Nanobody substitutions against an anti-sigma factor antagonist

The target is an anti-sigma factor antagonist from Streptosporangiaceae, and the sequence used may be just one domain of it. The binder is a 112-residue nanobody (VHH). All structures and outcomes here are computed rather than measured, so even a plausible effect on binding remains a prediction.

Target sequence: MTMLSLTTTDHPAVTVITLDGEIDVLTADHLRQSIDQALARGRSRLVIDAAGLGFCDSGGLHTLIAGQRRATSAGGWLHLAHAHGYLQRLLELTQLIELFPRDPQLERLLRR

Starting nanobody: EVQLVESGGGLVQAGGSLRLSCVASGITLGGSVNAWYRQPPGNERDWVATIFDDVEVYADSVKGRFTVSRDNAKNTLYLQMNSLEPEDTATYYCWDVFGDIWGQGTLVTVSS

The predicted pose of the binder on its target:
Amino acid sequence: MTMLSLTTTDHPAVTVITLDGEIDVLTADHLRQSIDQALARGRSRLVIDAAGLGFCDSGGLHTLIAGQRRATSAGGWLHLAHAHGYLQRLLELTQLIELFPRDPQLERLLRR
Amino acid sequence: EVQLVESGGGLVQAGGSLRLSCVASGITLGGSVNAWYRQPPGNERDWVATIFDDVEVYADSVKGRFTVSRDNAKNTLYLQMNSLEPEDTATYYCWDVFGDIWGQGTLVTVSS
């Protein structure tokens, strides 16, 4: 009964994948597929907007880290925006937040 | 019953090495996020290192000297500590993040 909705928006310089719901073993593949599809289109600068994300388990975290690695290998990056609640606390306490560095030009890239 | 049990602490001279172990029972460490923290005498608990899959991150104060690893077949987390310094004196705790379970700690004392 886990639900995850994803919306993908291609800006000129970055692609935003907006999450609403929960990531766990049942829905993590949807996120992986969205990341794969963006990379297949040549979009390697990715923003995962987690403002609507209520829960993320270890499978979800694995998917985010794998996506970051693939985006980096393609010459881009993956930024995790608006992480909050348990996910934000987990990333800070474990210092895994360092895997998702913010592009200092991100706001400019999104305006285009 | 769910437990993490640290071992391997002790008294060691500066420049020496120790290997800490954290054996888990009742939960599986593989696929989770595991971390080492330490609490120096009279101070707060500080993050040391995190491992998740093949990702390892370290506090700046221990980079190049400490190595975190996990043996999933033995359900055991390790911390190899080399080139120990007196400021490494602390009680070391292992943490399974998704299970939110801490060990009871093992004391490391580094003498000059």
């Amino acid at each position: 009964m886990t639900m995850l909705s994803l919306t993908t928006t291609d800006h000129p310089a970055v692609t935003v994948i907006t999450l609403d719901g929960e990531i766990d073993v049942l829905t993590a593949d949807h996120l992986r597929q969205s990341i794969d599809q963006a990379l297949a289109r040549g979009r390697s600068r990715l923003v995962i907007d987690a403002a609507g994300l209520g829960f993320c388990d270890s499978g979800g975290l694995h998917t985010l880290i794998a996506g970051q690695r693939r985006a980096t290998s393609a010459g881009g990056w993956l930024h995790l925006a608006h992480a909050h609640g348990y996910l934000q606390r987990l990333l800070e306490l474990t210092q895994l937040i360092e895997l998702f560095p913010r592009d200092p030009q991100l706001e400019r890239l999104l305006r285009r | 019953e769910v437990q993490l049990v640290e071992s391997g602490g002790g008294l060691v001279q500066a420049g020496g090495s120790l290997r800490l172990s954290c054996v888990a029972s009742g939960i599986t460490l593989g696929g989770s996020v595991n971390a080492w923290y330490r609490q120096p005498p009279g101070n707060e608990r500080d993050w040391v290192a995190t491992i998740f899959d093949d990702v390892e991150v370290y506090a700046d104060s221990v980079k190049g000297r400490f190595t975190v690893s996990r043996d999933n077949a033995k359900n055991t987390l390790y911390l190899q500590m080399n080139s120990l310094e007196p400021e490494d004196t602390a009680t070391y705790y292992c943490w399974d993040v998704f299970g939110d379970i801490w060990g009871q700690g093992t004391l490391v004392t580094v003498s000059s």

The site on the target is mostly helical. One stretch supplies Ser58, Leu61, His62, Ile65 and Arg69, and another supplies Tyr86, Leu90, Leu93, Thr94, Leu96 and Leu99. Cys56, Asp57 and Gln95 lie in loops. Numbering runs sequentially along each chain and follows no antibody scheme.

Every substitution is in the nanobody. Each trial is built on and compared with the current lead, the best design up to that point, which is initially the starting nanobody.

Trial 1. Q: The binder's Val33, in CDR1, rests against the target's Thr94 and Leu96. Would p.Val33Leu hurt how this binder sticks to the target?
A: No, it is predicted to help, and the variant becomes the current lead. Leu33 keeps both contacts and also reaches the target's Leu90. Its longer side chain probably fills this nonpolar patch better. The gain comes even though the binder's Gly31 loses a backbone hydrogen bond to the target's Ser58, and its Phe98 loses contact with the target's Tyr86.

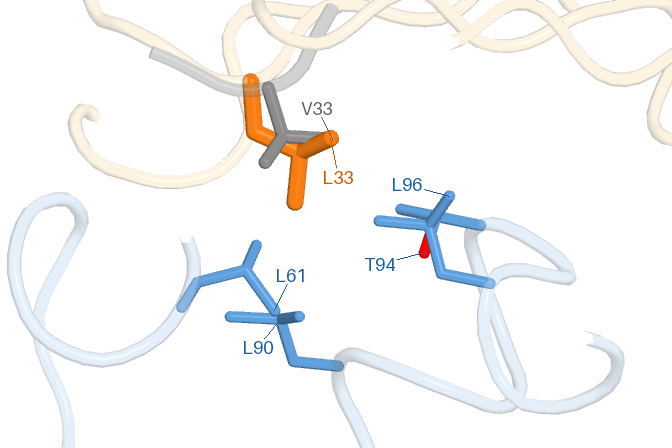
The p.Val33Leu substitution near target Leu61, Leu90, Thr94 and Leu96, with the old side chain gray, the new one orange and target residues blue. Dashes in these pictures mark polar contacts in a single prediction; some don't hold up in repeat predictions, and the text doesn't count them.

Trial 2. Q: The binder's Leu33 touches the target's Leu90, Thr94 and Leu96, while its Asp53, in CDR2, hydrogen-bonds to the target's His62. What binding outcome is expected from p.Leu33Ile together with p.Asp53Gly?
A: Binding is likely impaired, so neither is kept. Ile33 retains the old contacts and adds the target's Leu61, and the binder's Phe52 gains the target's Leu96, but Gly53 has no lasting contact. Losing the hydrogen bond, loosening the loop with glycine or reshaping position 33 could each contribute, and this trial cannot separate them.

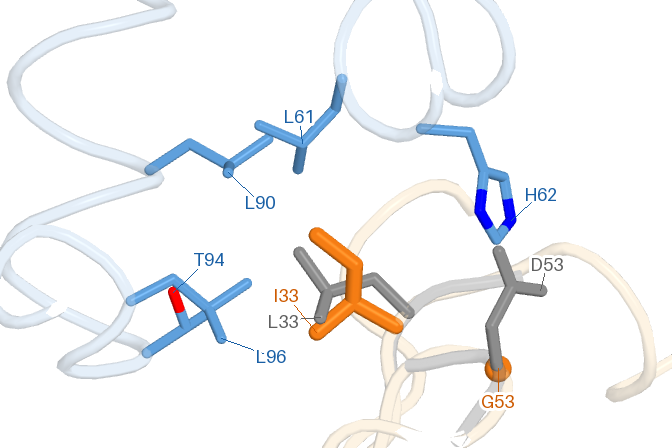
The p.Leu33Ile and p.Asp53Gly substitutions with target Leu61, His62, Leu90, Thr94 and Leu96.

Trial 3. Q: In CDR2, the binder's Phe52 lies across the target's Ser58, Leu61, His62 and Ile65. Is the p.Phe52Ala variant predicted to bind more strongly?
A: No, it is predicted to bind far more weakly and is discarded. The complex cannot be modelled with confidence. Alanine's methyl group presumably leaves bare the helical face that the ring covers.

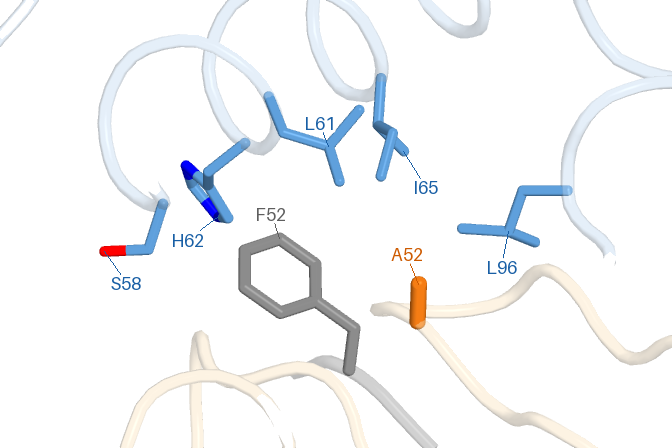
The p.Phe52Ala substitution with target Ser58, Leu61, His62, Ile65 and Leu96.

Trial 4. Q: The binder's Leu33 sits among the target's Leu90, Thr94 and Leu96. Claim: the p.Leu33His variant and the current lead bind about equally. True or false?
A: False; the variant is predicted to bind far worse, and Leu33 stays. No reliable binding arrangement emerges. A rigid, polar imidazole probably suits these largely nonpolar surroundings poorly, since its nitrogens need hydrogen-bond partners.

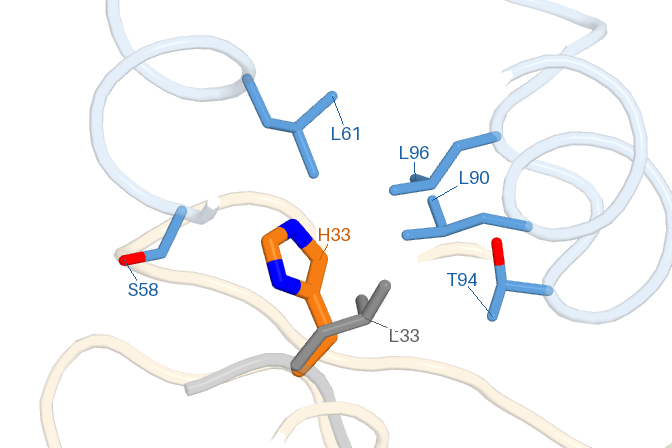
The p.Leu33His variant laid onto the earlier design's pose, with target Ser58, Leu61, Leu90, Thr94 and Leu96.

Trial 5. Q: The binder's Val57, in CDR2, only grazes the target's Thr94, Gln95 and Leu96. Does p.Val57Tyr weaken or strengthen the binder's grip?
A: It greatly weakens the predicted grip and is not carried forward. The variant's placement on the target is uncertain, so its contacts cannot be read. The long, rigid phenol may be too bulky for the space beside the target's Gln95.

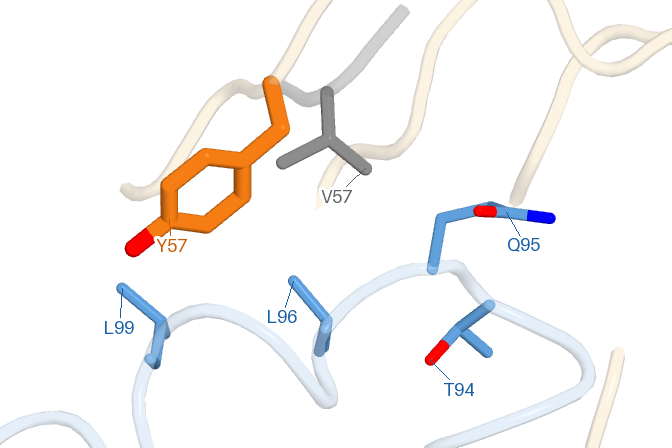
The p.Val57Tyr substitution with target Thr94, Gln95, Leu96 and Leu99.

Trial 6. Q: The binder's Thr50, in CDR2, hydrogen-bonds to the backbone of the target's Thr94 and nestles against that residue and Leu96. For p.Thr50Gln, in which direction does binding change, if at all?
A: Downward: predicted binding deteriorates sharply, and Thr50 stays. There is no trustworthy model of the complex. Glutamine can form hydrogen bonds too, but its amide lies farther from the main chain and probably cannot take the place of threonine's compact hydroxyl.

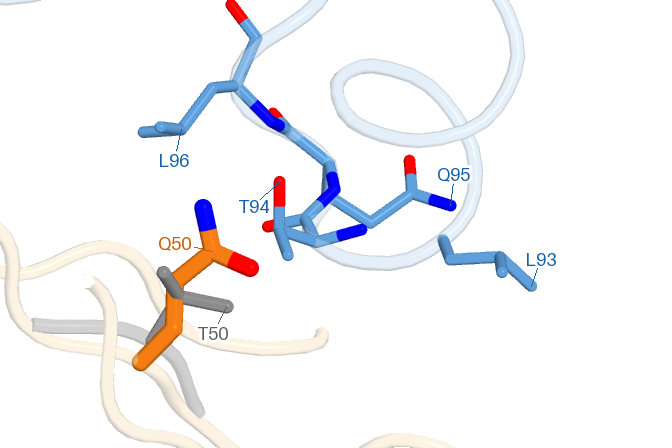
The p.Thr50Gln variant superimposed on the earlier design's pose, with target Leu93, Thr94, Gln95 and Leu96.

Trial 7. Q: The binder's Val55, in CDR2, lightly brushes the target's Ile65, Arg69, Leu96 and Leu99. Would p.Val55Arg hurt binding?
A: Yes, it is predicted to hurt a great deal, and it is dropped. The variant finds no convincing position on the target. A long, positively charged side chain would sit among hydrophobic residues and near the target's like-charged Arg69, and either could explain the loss.

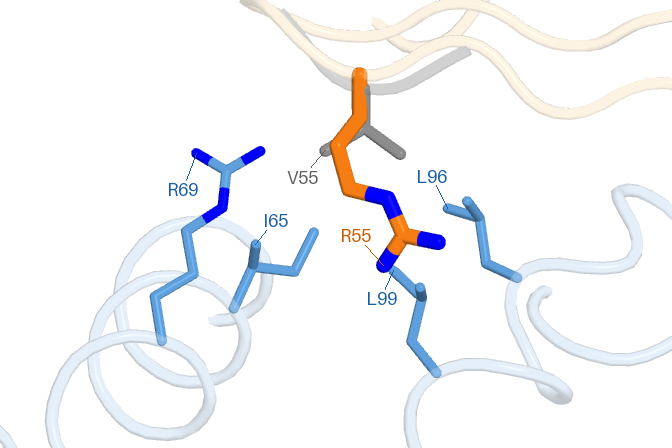
The p.Val55Arg variant laid onto the earlier design's pose, with target Ile65, Arg69, Leu96 and Leu99.

Trial 8. Q: The binder's Val57 makes only glancing contact with the target's Thr94, Gln95 and Leu96. What is the expected outcome of p.Val57Leu relative to the current lead?
A: Binding is likely improved, and this variant becomes the current lead. Leu57 settles against the target's Gln95 and Leu96, although the binder's Val97 loses contact with the target's Thr94. A modest aliphatic extension seems to close a gap that valine leaves, without the bulk of tyrosine.

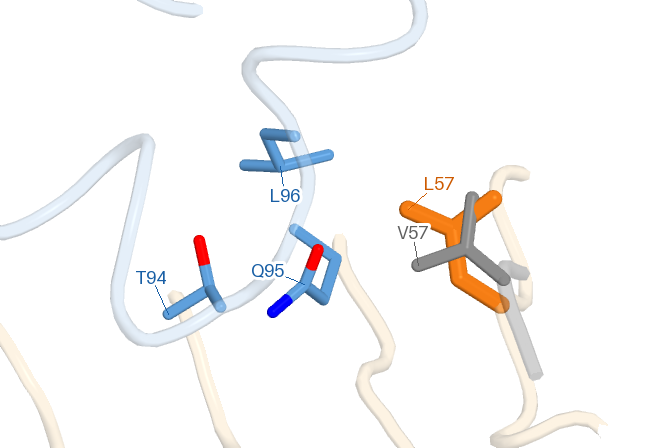
The p.Val57Leu substitution with target Thr94, Gln95 and Leu96.

Trial 9. Q: In the current lead, the binder's Leu33 touches the target's Thr94 and Leu96. Is p.Leu33Ile, on its own, predicted to give stronger binding?
A: No, predicted binding is far weaker, so Leu33 remains. Ile33 adds the target's Leu61 and Leu90, and the binder's Val97 regains the target's Thr94. However, the binder's Trp47 loses that same Thr94, and its Thr50 loses the target's Leu96. Isoleucine's different branching may unsettle its neighbours, though the contacts do not explain so large a drop. The result suggests that isoleucine also contributes to the loss in trial 2.

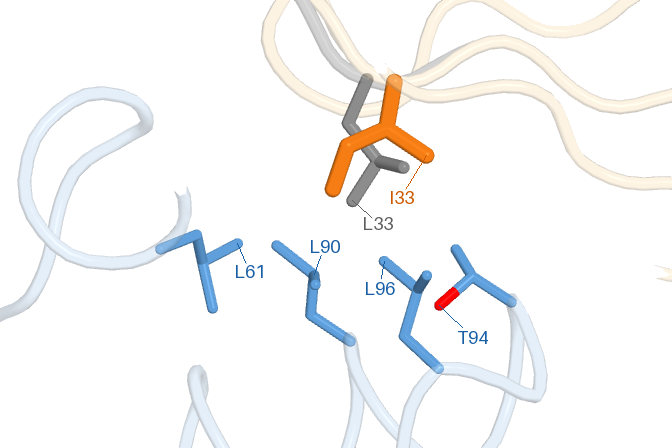
The p.Leu33Ile substitution with target Leu61, Leu90, Thr94 and Leu96.

Trial 10. Q: The binder's Phe52 covers the target's Ser58, Leu61, His62 and Ile65. Claim: the p.Phe52Met variant and the current lead bind about equally. True or false?
A: False; the variant is predicted to bind worse and is set aside. Met52 reaches the same residues, while the binder's Thr50 loses contact with the target's Leu96. Methionine supplies bulk that alanine lacks, but a flexible chain probably fits this helix less snugly than a flat ring.

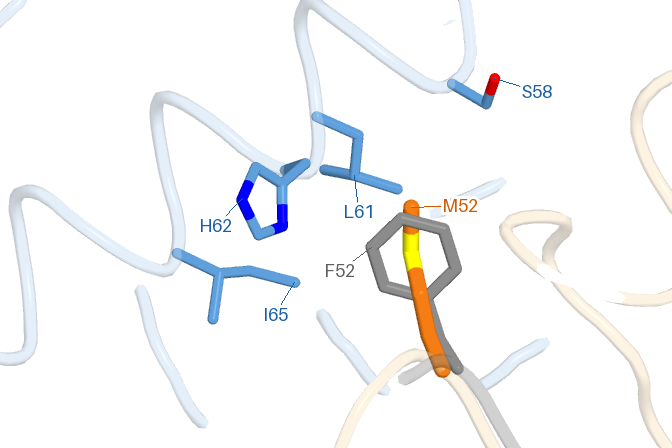
The p.Phe52Met substitution with target Ser58, Leu61, His62 and Ile65.

Trial 11. Q: The binder's Thr50 sits against the target's Thr94 and Leu96, hydrogen-bonded to the Thr94 backbone. Does p.Thr50Phe weaken or strengthen the grip?
A: It is predicted to weaken it severely, and the current lead stands. No dependable bound structure is obtained. Phenylalanine's side chain cannot make the hydrogen bond, and its ring probably crowds a space suited to threonine.

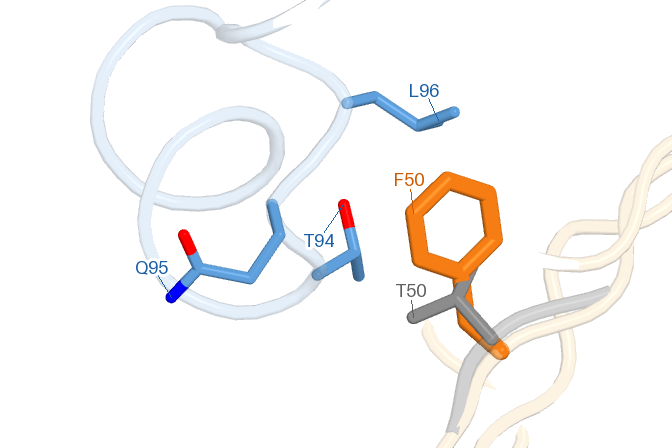
The p.Thr50Phe variant overlaid on the earlier design's pose, with target Thr94, Gln95 and Leu96.

Trial 12. Q: The binder's Asp53 hydrogen-bonds to the target's His62, and its Phe98, in CDR3, contacts the target's Asp57, Ser58, Leu61 and Leu90. With p.Asp53Trp and p.Phe98Met together, which way does binding move, if at all?
A: Upward: predicted binding improves, and both enter the current lead. Trp53 trades the hydrogen bond for close contact with His62. Met98 keeps the phenylalanine's contacts and adds a backbone hydrogen bond to the target's Tyr86, while the binder's Val97 again touches the target's Thr94. The indole may cover His62 well, and methionine's flexibility may let CDR3 settle closer. Neither substitution is tried alone, so the credit belongs to the pair.

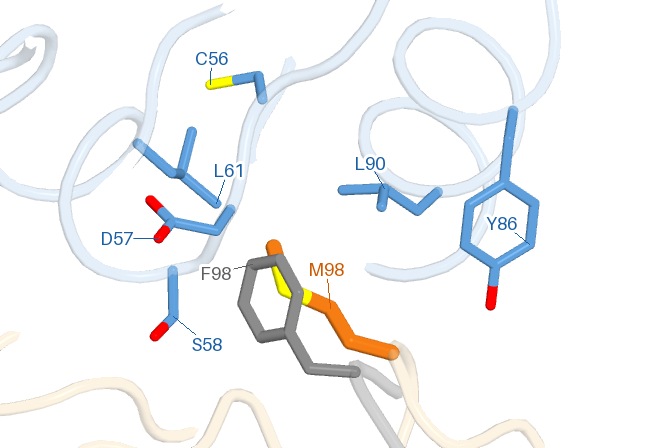
The p.Phe98Met substitution with target Cys56, Asp57, Ser58, Leu61, Tyr86 and Leu90.

Trial 13. Q: The binder's Asp54, in CDR2, forms a salt bridge with the target's Arg69. Would p.Asp54Ser hurt binding?
A: Yes, it is predicted to hurt, so Asp54 stays. Ser54 still hydrogen-bonds to Arg69, but a neutral hydroxyl apparently cannot make up for the lost attraction between opposite charges.

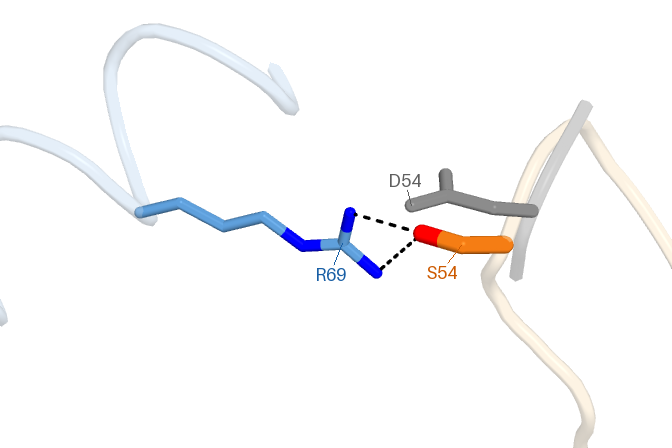
The p.Asp54Ser substitution with target Arg69.

Trial 14. Q: The binder's Asp54 pairs its negative charge with the target's Arg69. What binding outcome is expected from p.Asp54Glu?
A: Binding is likely comparable, and the current lead keeps its aspartate. Glu54 preserves the salt bridge and also lies against the arginine, with no clear benefit. Together with the serine result, this suggests that charge matters more here than exact length.

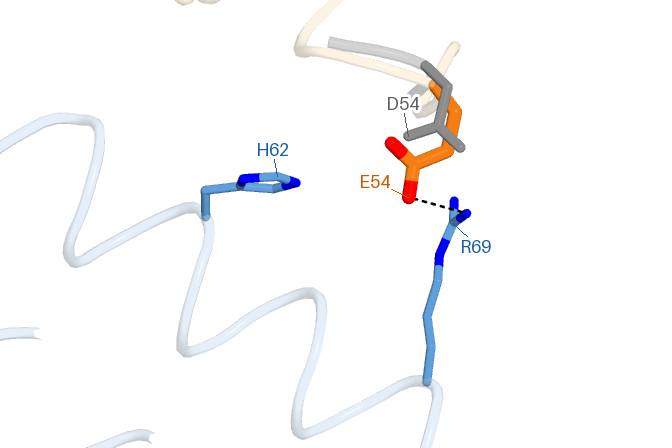
The p.Asp54Glu substitution with target His62 and Arg69.

Trial 15. Q: The binder's Thr50 bonds to the backbone of the target's Thr94 and touches both Thr94 and Leu96. Is the p.Thr50Asn variant predicted to bind more strongly?
A: No, it is predicted to bind much more weakly and is not kept. How it would sit on the target is unresolved. Asparagine is polar and close to threonine in size, so those traits alone seem insufficient. The site probably favors threonine's particular arrangement of a hydroxyl beside a methyl group.

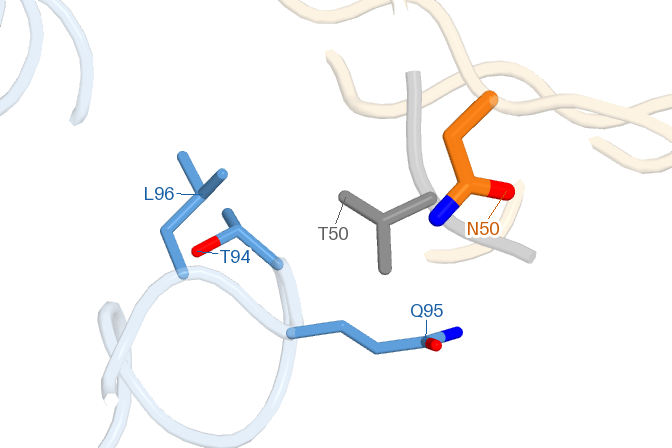
The p.Thr50Asn substitution with target Thr94, Gln95 and Leu96.

Trial 16. Q: The binder's Leu33 and Thr50 both touch the target's Thr94 and Leu96, and Thr50 also hydrogen-bonds to the Thr94 backbone. Claim: a variant with p.Leu33Tyr and p.Thr50Glu binds about as well as the current lead. True or false?
A: False; it is predicted to bind far worse, and neither is adopted. No credible docked structure results. Tyrosine may overfill the patch, and glutamate would bring a negative charge near a backbone carbonyl and a leucine. Either or both could be responsible.

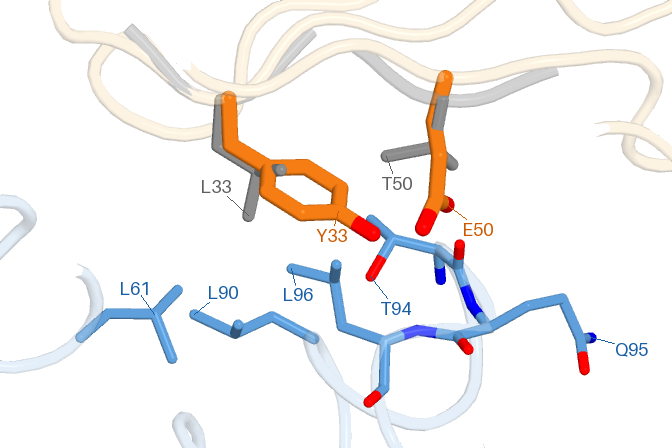
The p.Leu33Tyr and p.Thr50Glu variant laid onto the earlier design's pose, with target Leu61, Leu90, Thr94, Gln95 and Leu96.

The best design overall comes from trial 12 and carries p.Val33Leu, p.Asp53Trp, p.Val57Leu and p.Phe98Met. Its interface is modelled with confidence, and it is predicted to bind far better than the starting nanobody.

Final nanobody: EVQLVESGGGLVQAGGSLRLSCVASGITLGGSLNAWYRQPPGNERDWVATIFWDVELYADSVKGRFTVSRDNAKNTLYLQMNSLEPEDTATYYCWDVMGDIWGQGTLVTVSS

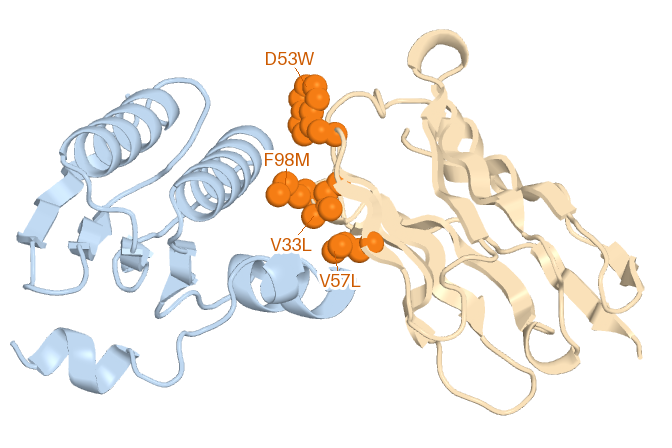
The whole final complex, with the target pale blue, the binder pale orange and the side chains that differ from the start shown as orange spheres.

What does this target want from a binder? Around the target's Thr94, Gln95 and Leu96, the predictions favor a close fit from leucines at binder positions 33 and 57, with threonine at 50 bonding to the target backbone. Along the target helix from Ser58 to Arg69, they favor phenylalanine at binder position 52 and an acidic residue at 54. Trp53 against the target's His62 and Met98 near its Leu61 and Tyr86 are favored as a pair.

The binder's framework residues Tyr37 and Trp47 and its CDR3 residues Trp95 and Val97 also support the modelled interface, meeting the target at Tyr86 and from Leu93 to Gln95. They are never varied, so their preferences are unknown.

In the binder, the predictions argue against histidine or isoleucine at 33, tyrosine at 57, arginine at 55, alanine or methionine at 52, loss of the charge at 54, and every replacement tried for Thr50. Throughout, they favor matching shape and chemistry over simply touching more of the target.